# Reshaping a minibinder against a GNAT acetyltransferase

The target is a GNAT family N-acetyltransferase from Betaproteobacteria, or possibly one domain of it. The site of interest spans helices, strands and loops, mixing aromatic, aliphatic and charged side chains.

Target sequence: MNIRKALASDAQAIFDLRNRSIRCLCKGFYQDDLLFRWTEEVGPSSEFVEFVSHLMYVAESSDRVIGCGAVSLLDGKVDAVFVDPDHAGNGIGRKVMQLLEEIAVEGGSTKTLHLEATLNATPFYAKLGFSVDSASLYISPRGFSLECIKMSKNLHNR

The starting binder has 64 residues and two helices: MSREEEIEELERRIREVKEEAKRIREDYRRNPDGDEEDFRRRERRASIEMIALLRALFFLYQGF

The two are predicted to dock like this:
Amino acid sequence: MNIRKALASDAQAIFDLRNRSIRCLCKGFYQDDLLFRWTEEVGPSSEFVEFVSHLMYVAESSDRVIGCGAVSLLDGKVDAVFVDPDHAGNGIGRKVMQLLEEIAVEGGSTKTLHLEATLNATPFYAKLGFSVDSASLYISPRGFSLECIKMSKNLHNR
Amino acid sequence: MSREEEIEELERRIREVKEEAKRIREDYRRNPDGDEEDFRRRERRASIEMIALLRALFFLYQGF
Repeated sequence: MNIRKALASDAQAIFDLRNRSIRCLCKGFYQDDLLFRWTEEVGPSSEFVEFVSHLMYVAESSDRVIGCGAVSLLDGKVDAVFVDPDHAGNGIGRKVMQLLEEIAVEGGSTKTLHLEATLNATPFYAKLGFSVDSASLYISPRGFSLECIKMSKNLHNR
Repeated sequence: MSREEEIEELERRIREVKEEAKRIREDYRRNPDGDEEDFRRRERRASIEMIALLRALFFLYQGF
């Protein structure tokens, strides 16, 4: 398994991974109609491609994208962490998060990582040393909302 | 501010930052003996703002 900076050419694979991850791993924690609406777009927008190329890292195995994530060095915000459901439980999410943390530590300006977690992902982040800060609500411009959990981790403890 | 207004504002600001970056490069090309430190600072600032805007727009459309 190799973890590298994403390229714009990875955007379709990351988009597909996002949708598979949401539909498979969030099932049972959110209503099915809500997960469908969250994943109903056909392909990545130009803004999605730009986000990928500026901010994302991918985990790949046998030339296939099996995980991804983003971190901003401006404020330590982690976004867009997705793992291939066919590889769930193989430590891919942990390895992606380890790299994002290393990037933030080497960047030197951020002392805390923070994120919003889906309800199903809070135990995963807790095992990685994130603490629950508060409940939150993602409100989509497409007319739905998702409950999520704000979580954070102090980097200086490393 | 409505969700629609937030999106329009972000898209508008992204266009503005792209135009600003273009002007910064044009200014340097027209006066290459100018203040190189000022040019680098202006470019870095525009890049930082673009990243923040793309992240905000990503969250609005895609979530987390």

All structures and binding effects here are computed rather than measured, and may be mistaken. Each round makes replacements in the incumbent, the best design so far, and is compared with it.

## Round 1: R3K and F58M

Q: For predicted binding, is the R3K/F58M variant an upgrade or a downgrade?

A: A downgrade. The binder keeps a positive charge in helix 1 and loses an aromatic ring in helix 2. Neither the start nor the variant can be placed reliably on the target, so contacts offer no explanation.

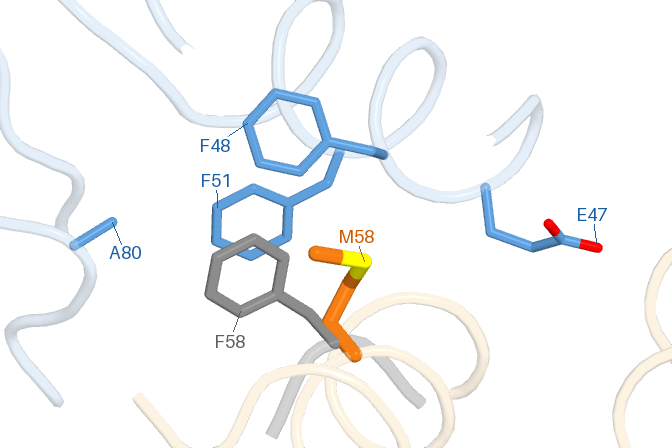
F58M near target E47, F48, F51 and A80, with the old side chain gray, the new one orange and target residues blue. These views use one predicted model apiece and draw its polar contacts as dashes; the text goes by what most predictions agree on, which may be fewer bonds.

## Round 2: L60V and Q62L

Q: I'm curious: do L60V and Q62L leave the target bound more firmly, as modelled?

A: No, about as firmly. These helix 2 residues do acquire defined contacts. V60 rests against target F51, A80 and F82, while L62 meets a largely nonpolar patch including target V81, L115 and Y125, and makes a backbone hydrogen bond to target T118. Plausible packing evidently does not guarantee a gain, and the start remains the incumbent.

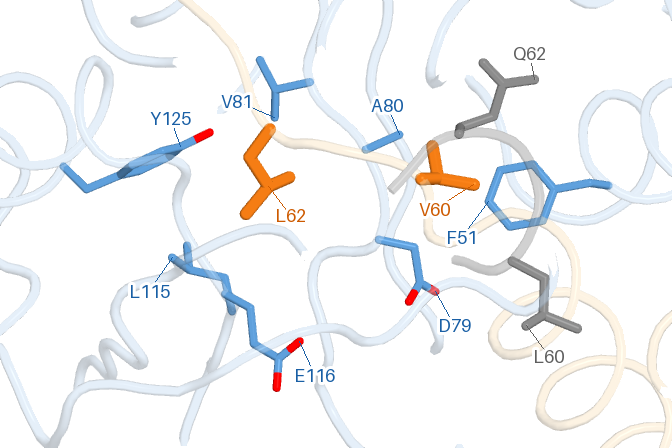
Q62L and L60V near target F51, A80, V81, L115 and Y125, with the old binder laid onto the new pose.

## Round 3: F58I and Y61A

Q: Is it true that F58I and Y61A would leave binding unaffected?

A: No, predicted binding drops. Helix 2 loses two aromatic rings, and perhaps useful packing surface, but no dependable pose confirms this.

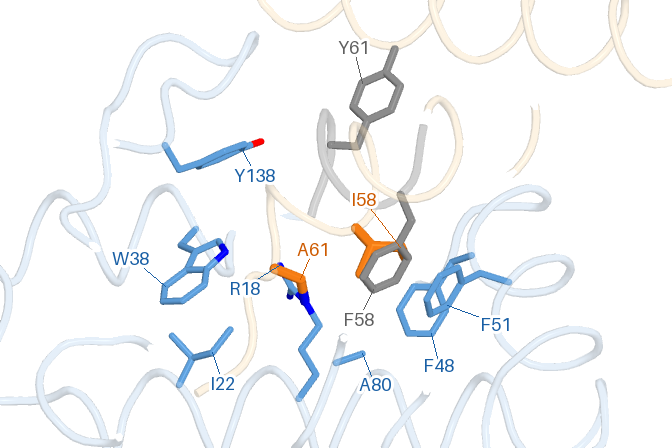
F58I and Y61A near target R18, W38, F48, F51 and Y138.

## Round 4: L54T and F64D

Q: Hypothetically, would L54T and F64D make binding worse or better?

A: Worse, by prediction. A helix 2 leucine becomes small and polar, and the terminal loop's phenylalanine becomes acidic. Lost hydrophobic surface may matter, though the binder's placement is uncertain.

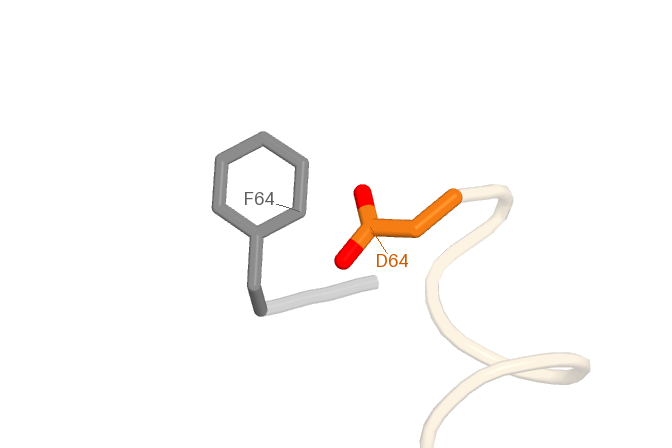
F64D, with the old binder laid onto the new pose and no target residue near enough to draw.

## Round 5: R3I, L54M and R55E

Q: What's the predicted binding outcome of R3I, L54M and R55E?

A: A reduction. Helix 1 loses a positive charge, while helix 2 takes a charge reversal beside a more flexible side chain. With no trustworthy contacts, the cause stays open.

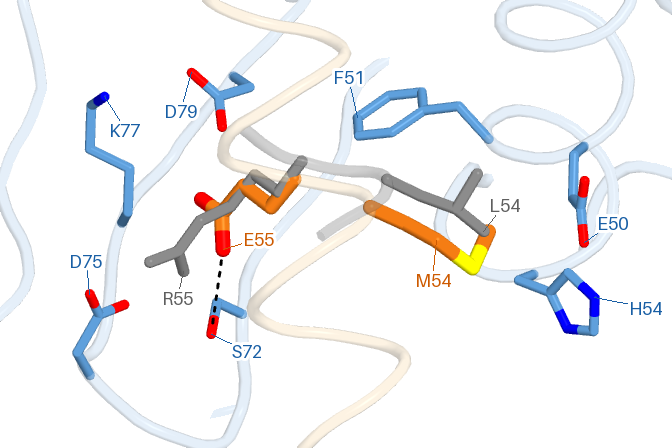
R55E and L54M near target E50, F51, H54, D75 and D79.

## Round 6: R55H and Q62D

Q: How would you characterise the impact of R55H and Q62D on the bound state?

A: The modelled bound state is destabilised. Both replacements make helix 2 more negative, which might suit the site's acidic residues poorly, but the geometry is unresolved.

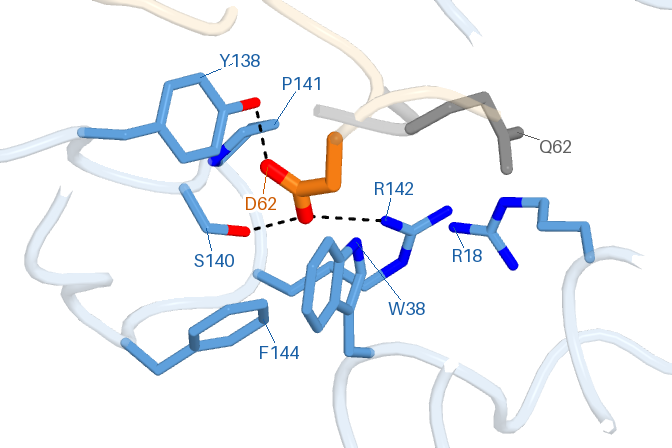
Q62D near target R18, W38, Y138, P141 and R142.

## Round 7: R55K and F64Y

Q: For predicted binding, is R55K with F64Y an upgrade or a downgrade?

A: A downgrade. Helix 2 keeps its charge and the terminal loop its ring. Shape or the added hydroxyl may matter, but there are no reliable contacts to consult.

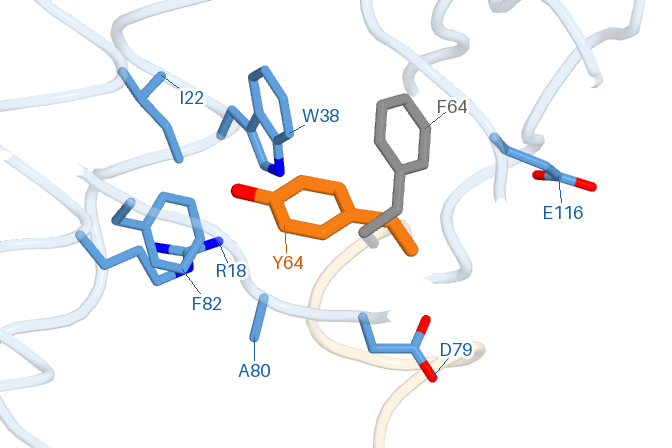
F64Y near target W38, D79, A80, F82 and E116.

## Round 8: K18R, L54V and F58Q

Q: I'd appreciate your insight: are K18R, L54V and F58Q expected to hold the target more firmly?

A: No, less firmly. Helix 1 keeps its charge, while helix 2 loses hydrophobic bulk and gains valine, a poorer helix former. Either could contribute, although the pose remains unclear.

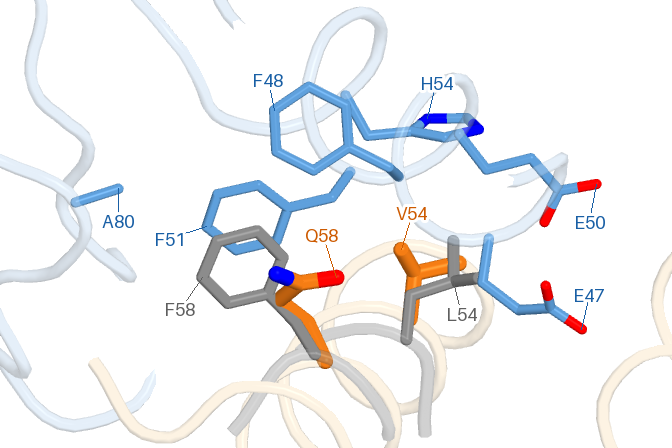
F58Q and L54V near target E47, F48, E50, F51 and H54.

## Round 9: R3Y and L54H

Q: Is it true that R3Y and L54H would leave binding unaffected?

A: No, computed binding falls. Polar rings replace a helix 1 arginine and a helix 2 leucine. No settled pose explains the loss, and the start is still the incumbent.

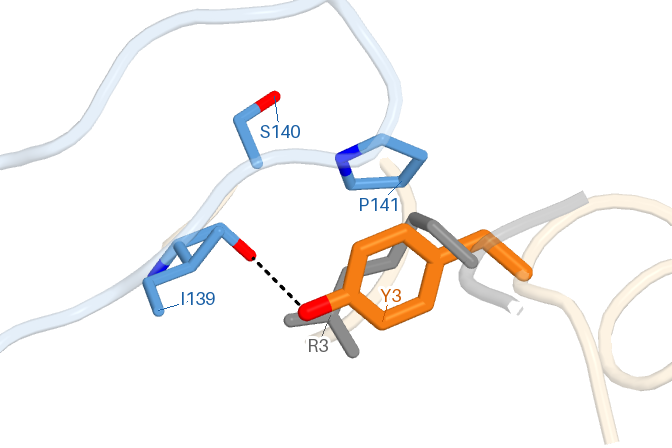
R3Y near target I139, S140 and P141.

## Round 10: E11Q and Q62L

Q: Hypothetically, would E11Q and Q62L make binding worse or better?

A: Better, by prediction, and both carry forward. The binder now has a defined pose, with L62, at the end of helix 2, lying against target E41 and R142 and making a backbone hydrogen bond to the latter. Binder Q11 removes a negative charge from helix 1 but has no lasting target contact. Q62L gives no gain alongside L60V in round 2, so it cannot take sole credit.

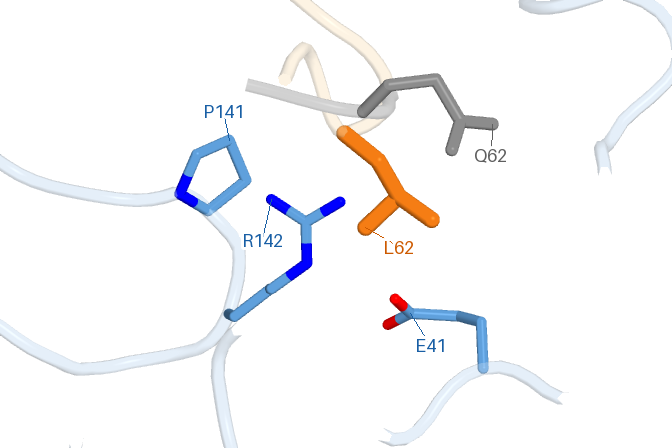
Q62L near target E41, P141 and R142, with the old binder laid onto the new pose.

## Round 11: R55K and F58L

Q: What's the predicted binding outcome of R55K and F58L?

A: No meaningful shift, so the incumbent stays. Binder R55 forms salt bridges with target D75 and D79, close to the like charge of target K77. Lysine keeps both bridges and hydrogen-bonds to target S72. Binder L58 touches target E47, F48 and F51, just as phenylalanine does. Preserving these roles probably explains the tie.

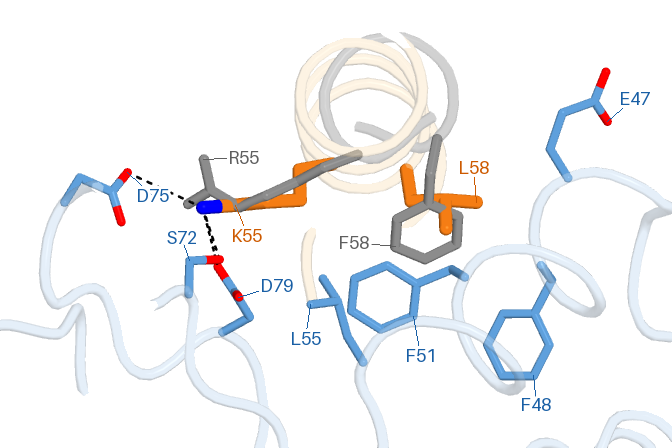
R55K and F58L near target F48, F51, S72, D75 and D79.

## Round 12: F58I and F64D

Q: How would you characterise the impact of F58I and F64D on the bound state?

A: The modelled bound state is greatly destabilised. The incumbent's F64 nestles among target F48, F51, M56, A80 and F82, where burying aspartate would probably be costly. F58I also removes a ring beside target F48 and F51. The variant has no reliable pose, and either replacement could be responsible.

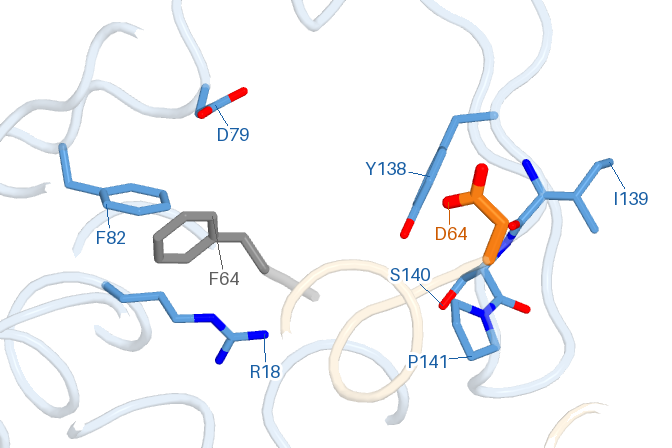
F64D near target R18, D79, F82 and Y138, with the variant laid onto the earlier design's pose.

## Round 13: F58Y and Y61Q

Q: For predicted binding, is F58Y with Y61Q an upgrade or a downgrade?

A: Neither; a sideways move, and it is not kept. Binder Y58 stays against target F48 and F51 and adds a hydrogen bond to target R18. Binder position 61 trades packing against target E47 for a hydrogen bond to target S45. As the pose shifts, contacts form with target L74 while others lapse, so gains and losses may cancel.

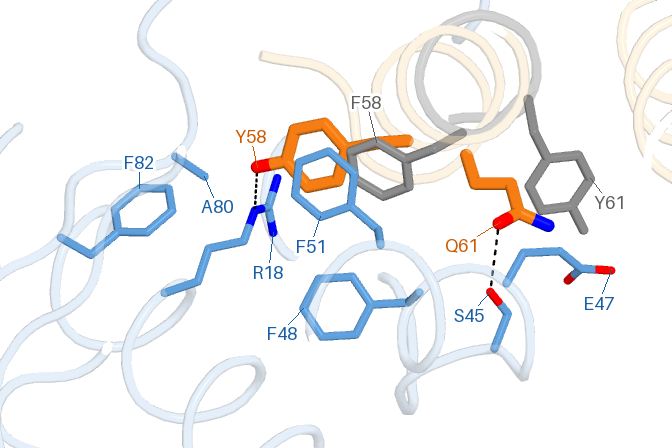
F58Y and Y61Q near target R18, S45, E47, F48 and F51.

## Round 14: R55H, F59L and F64W

Q: I'm curious: do R55H, F59L and F64W leave the target bound more firmly, as modelled?

A: No, far less firmly. Short, mostly neutral histidine is unlikely to sustain the salt bridges to target D75 and D79. F59L removes a ring that meets target F51 and D79, and tryptophan may crowd the hydrophobic patch around binder position 64. The pose becomes uncertain, leaving these explanations untested.

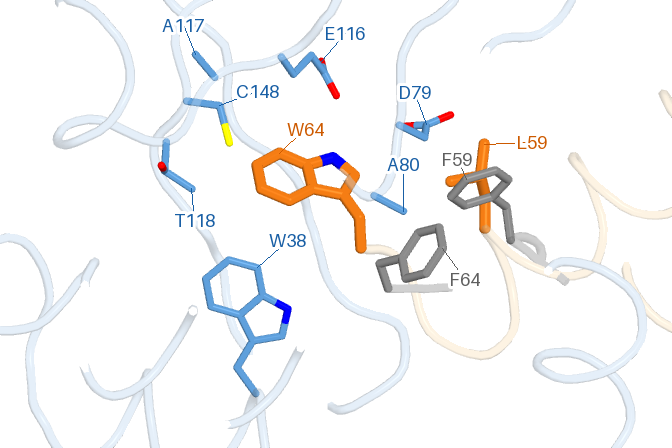
F64W and F59L near target W38, D79, A80, E116 and C148.

## Round 15: A21L and S47T

Q: Is it true that A21L and S47T would leave binding unaffected?

A: No, predicted binding rises, and both join the incumbent. Neither binder position 21 in helix 1 nor 47 in helix 2 steadily touches the target, before or after. Contacts do not explain the gain, though better packing within the binder is conceivable.

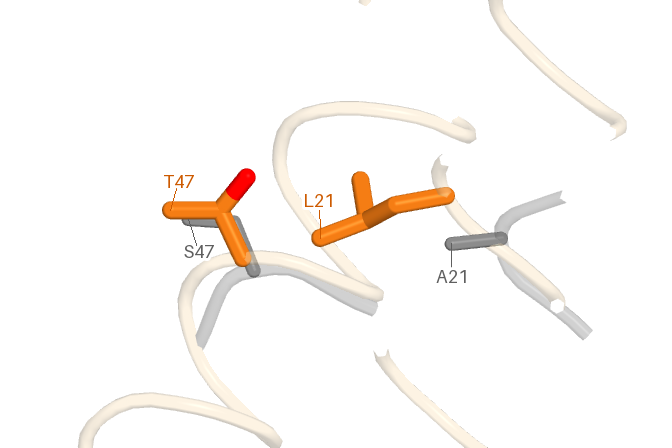
A21L and S47T, with no target residue near enough to draw.

## Round 16: M50L, L60V and Y61Q

Q: Hypothetically, would M50L, L60V and Y61Q make binding worse or better?

A: Better, by prediction, and all three helix 2 replacements are kept. Beforehand, binder L60 grazes target P141 and binder Y61 leans on target E47. Afterwards, V60 and Q61 both make backbone hydrogen bonds to target Y138. Binder position 50 only skims the target either way.

The pose shifts, bringing binder R3 against target I139 and P141 and relieving binder R55 of its closeness to target K77. L60V and Y61Q each appear in earlier ties, so the benefit may depend on this combination or on the replacements already kept.

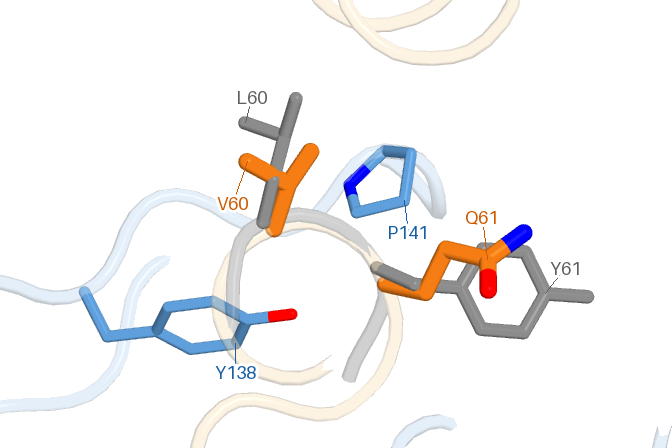
Y61Q and L60V near target Y138 and P141, with the old binder laid onto the new pose.

## Round 17: R3Y and I48E

Q: What's the predicted binding outcome of R3Y and I48E?

A: A reduction, so neither is kept. Tyrosine preserves packing with target I139 and P141 but loses arginine's hydrogen bond to the I139 backbone. In helix 2, E48 still meets target L74, but sets a charge against a nonpolar side chain. Either change could account for the decline.

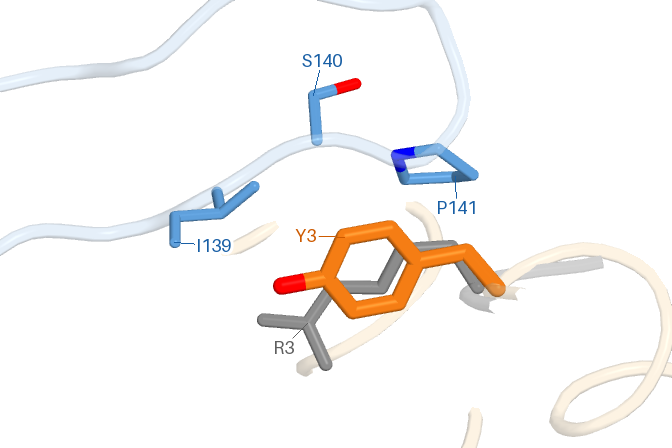
R3Y near target I139, S140 and P141.

## The resulting design

The best design comes from round 16 and carries E11Q, A21L, S47T, M50L, L60V, Y61Q and Q62L. Its predicted binding is far better than the start's, and its interface is modelled with confidence.

Final sequence: MSREEEIEELQRRIREVKEELKRIREDYRRNPDGDEEDFRRRERRATIELIALLRALFFVQLGF

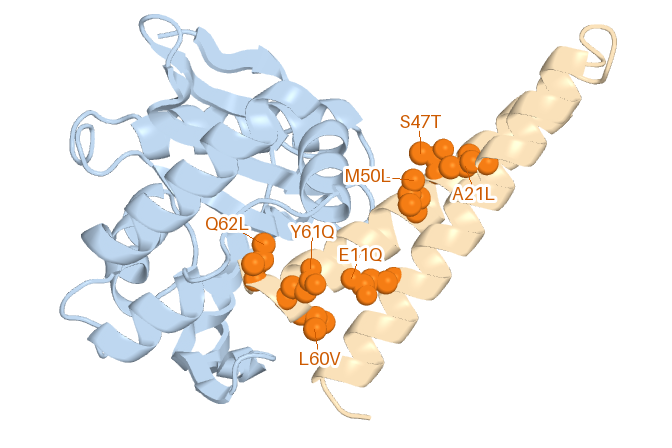
The whole final complex, with the target pale blue, the binder pale orange and side chains that differ from the start as orange spheres.

## What this target wants

The predictions favor an interface carried by helix 2 and its terminal loop. Binder position 55 suits a long positive side chain reaching target D75 and D79. Position 58 suits phenylalanine against target F48 and F51, with leucine and tyrosine apparently tolerated. Binder F59 meets target E116 and Y138, and binder F64 ends up among target W38, Y138, L146 and C148. Nonpolar binder I48, I51 and L54 extend the packing.

Binder V60, Q61 and G63 make backbone hydrogen bonds to target Y138, while binder L62 rests against target R18 and F48. From helix 1, R3 bonds to the backbone of target I139, and K18 pairs with target E50.

Because replacements always come in groups, individual preferences remain inferences. The predictions favor keeping binder R3, L54 and F64, and avoiding loss of positive charge at 55, isoleucine at 58, and acidic side chains at 48, 62 or 64.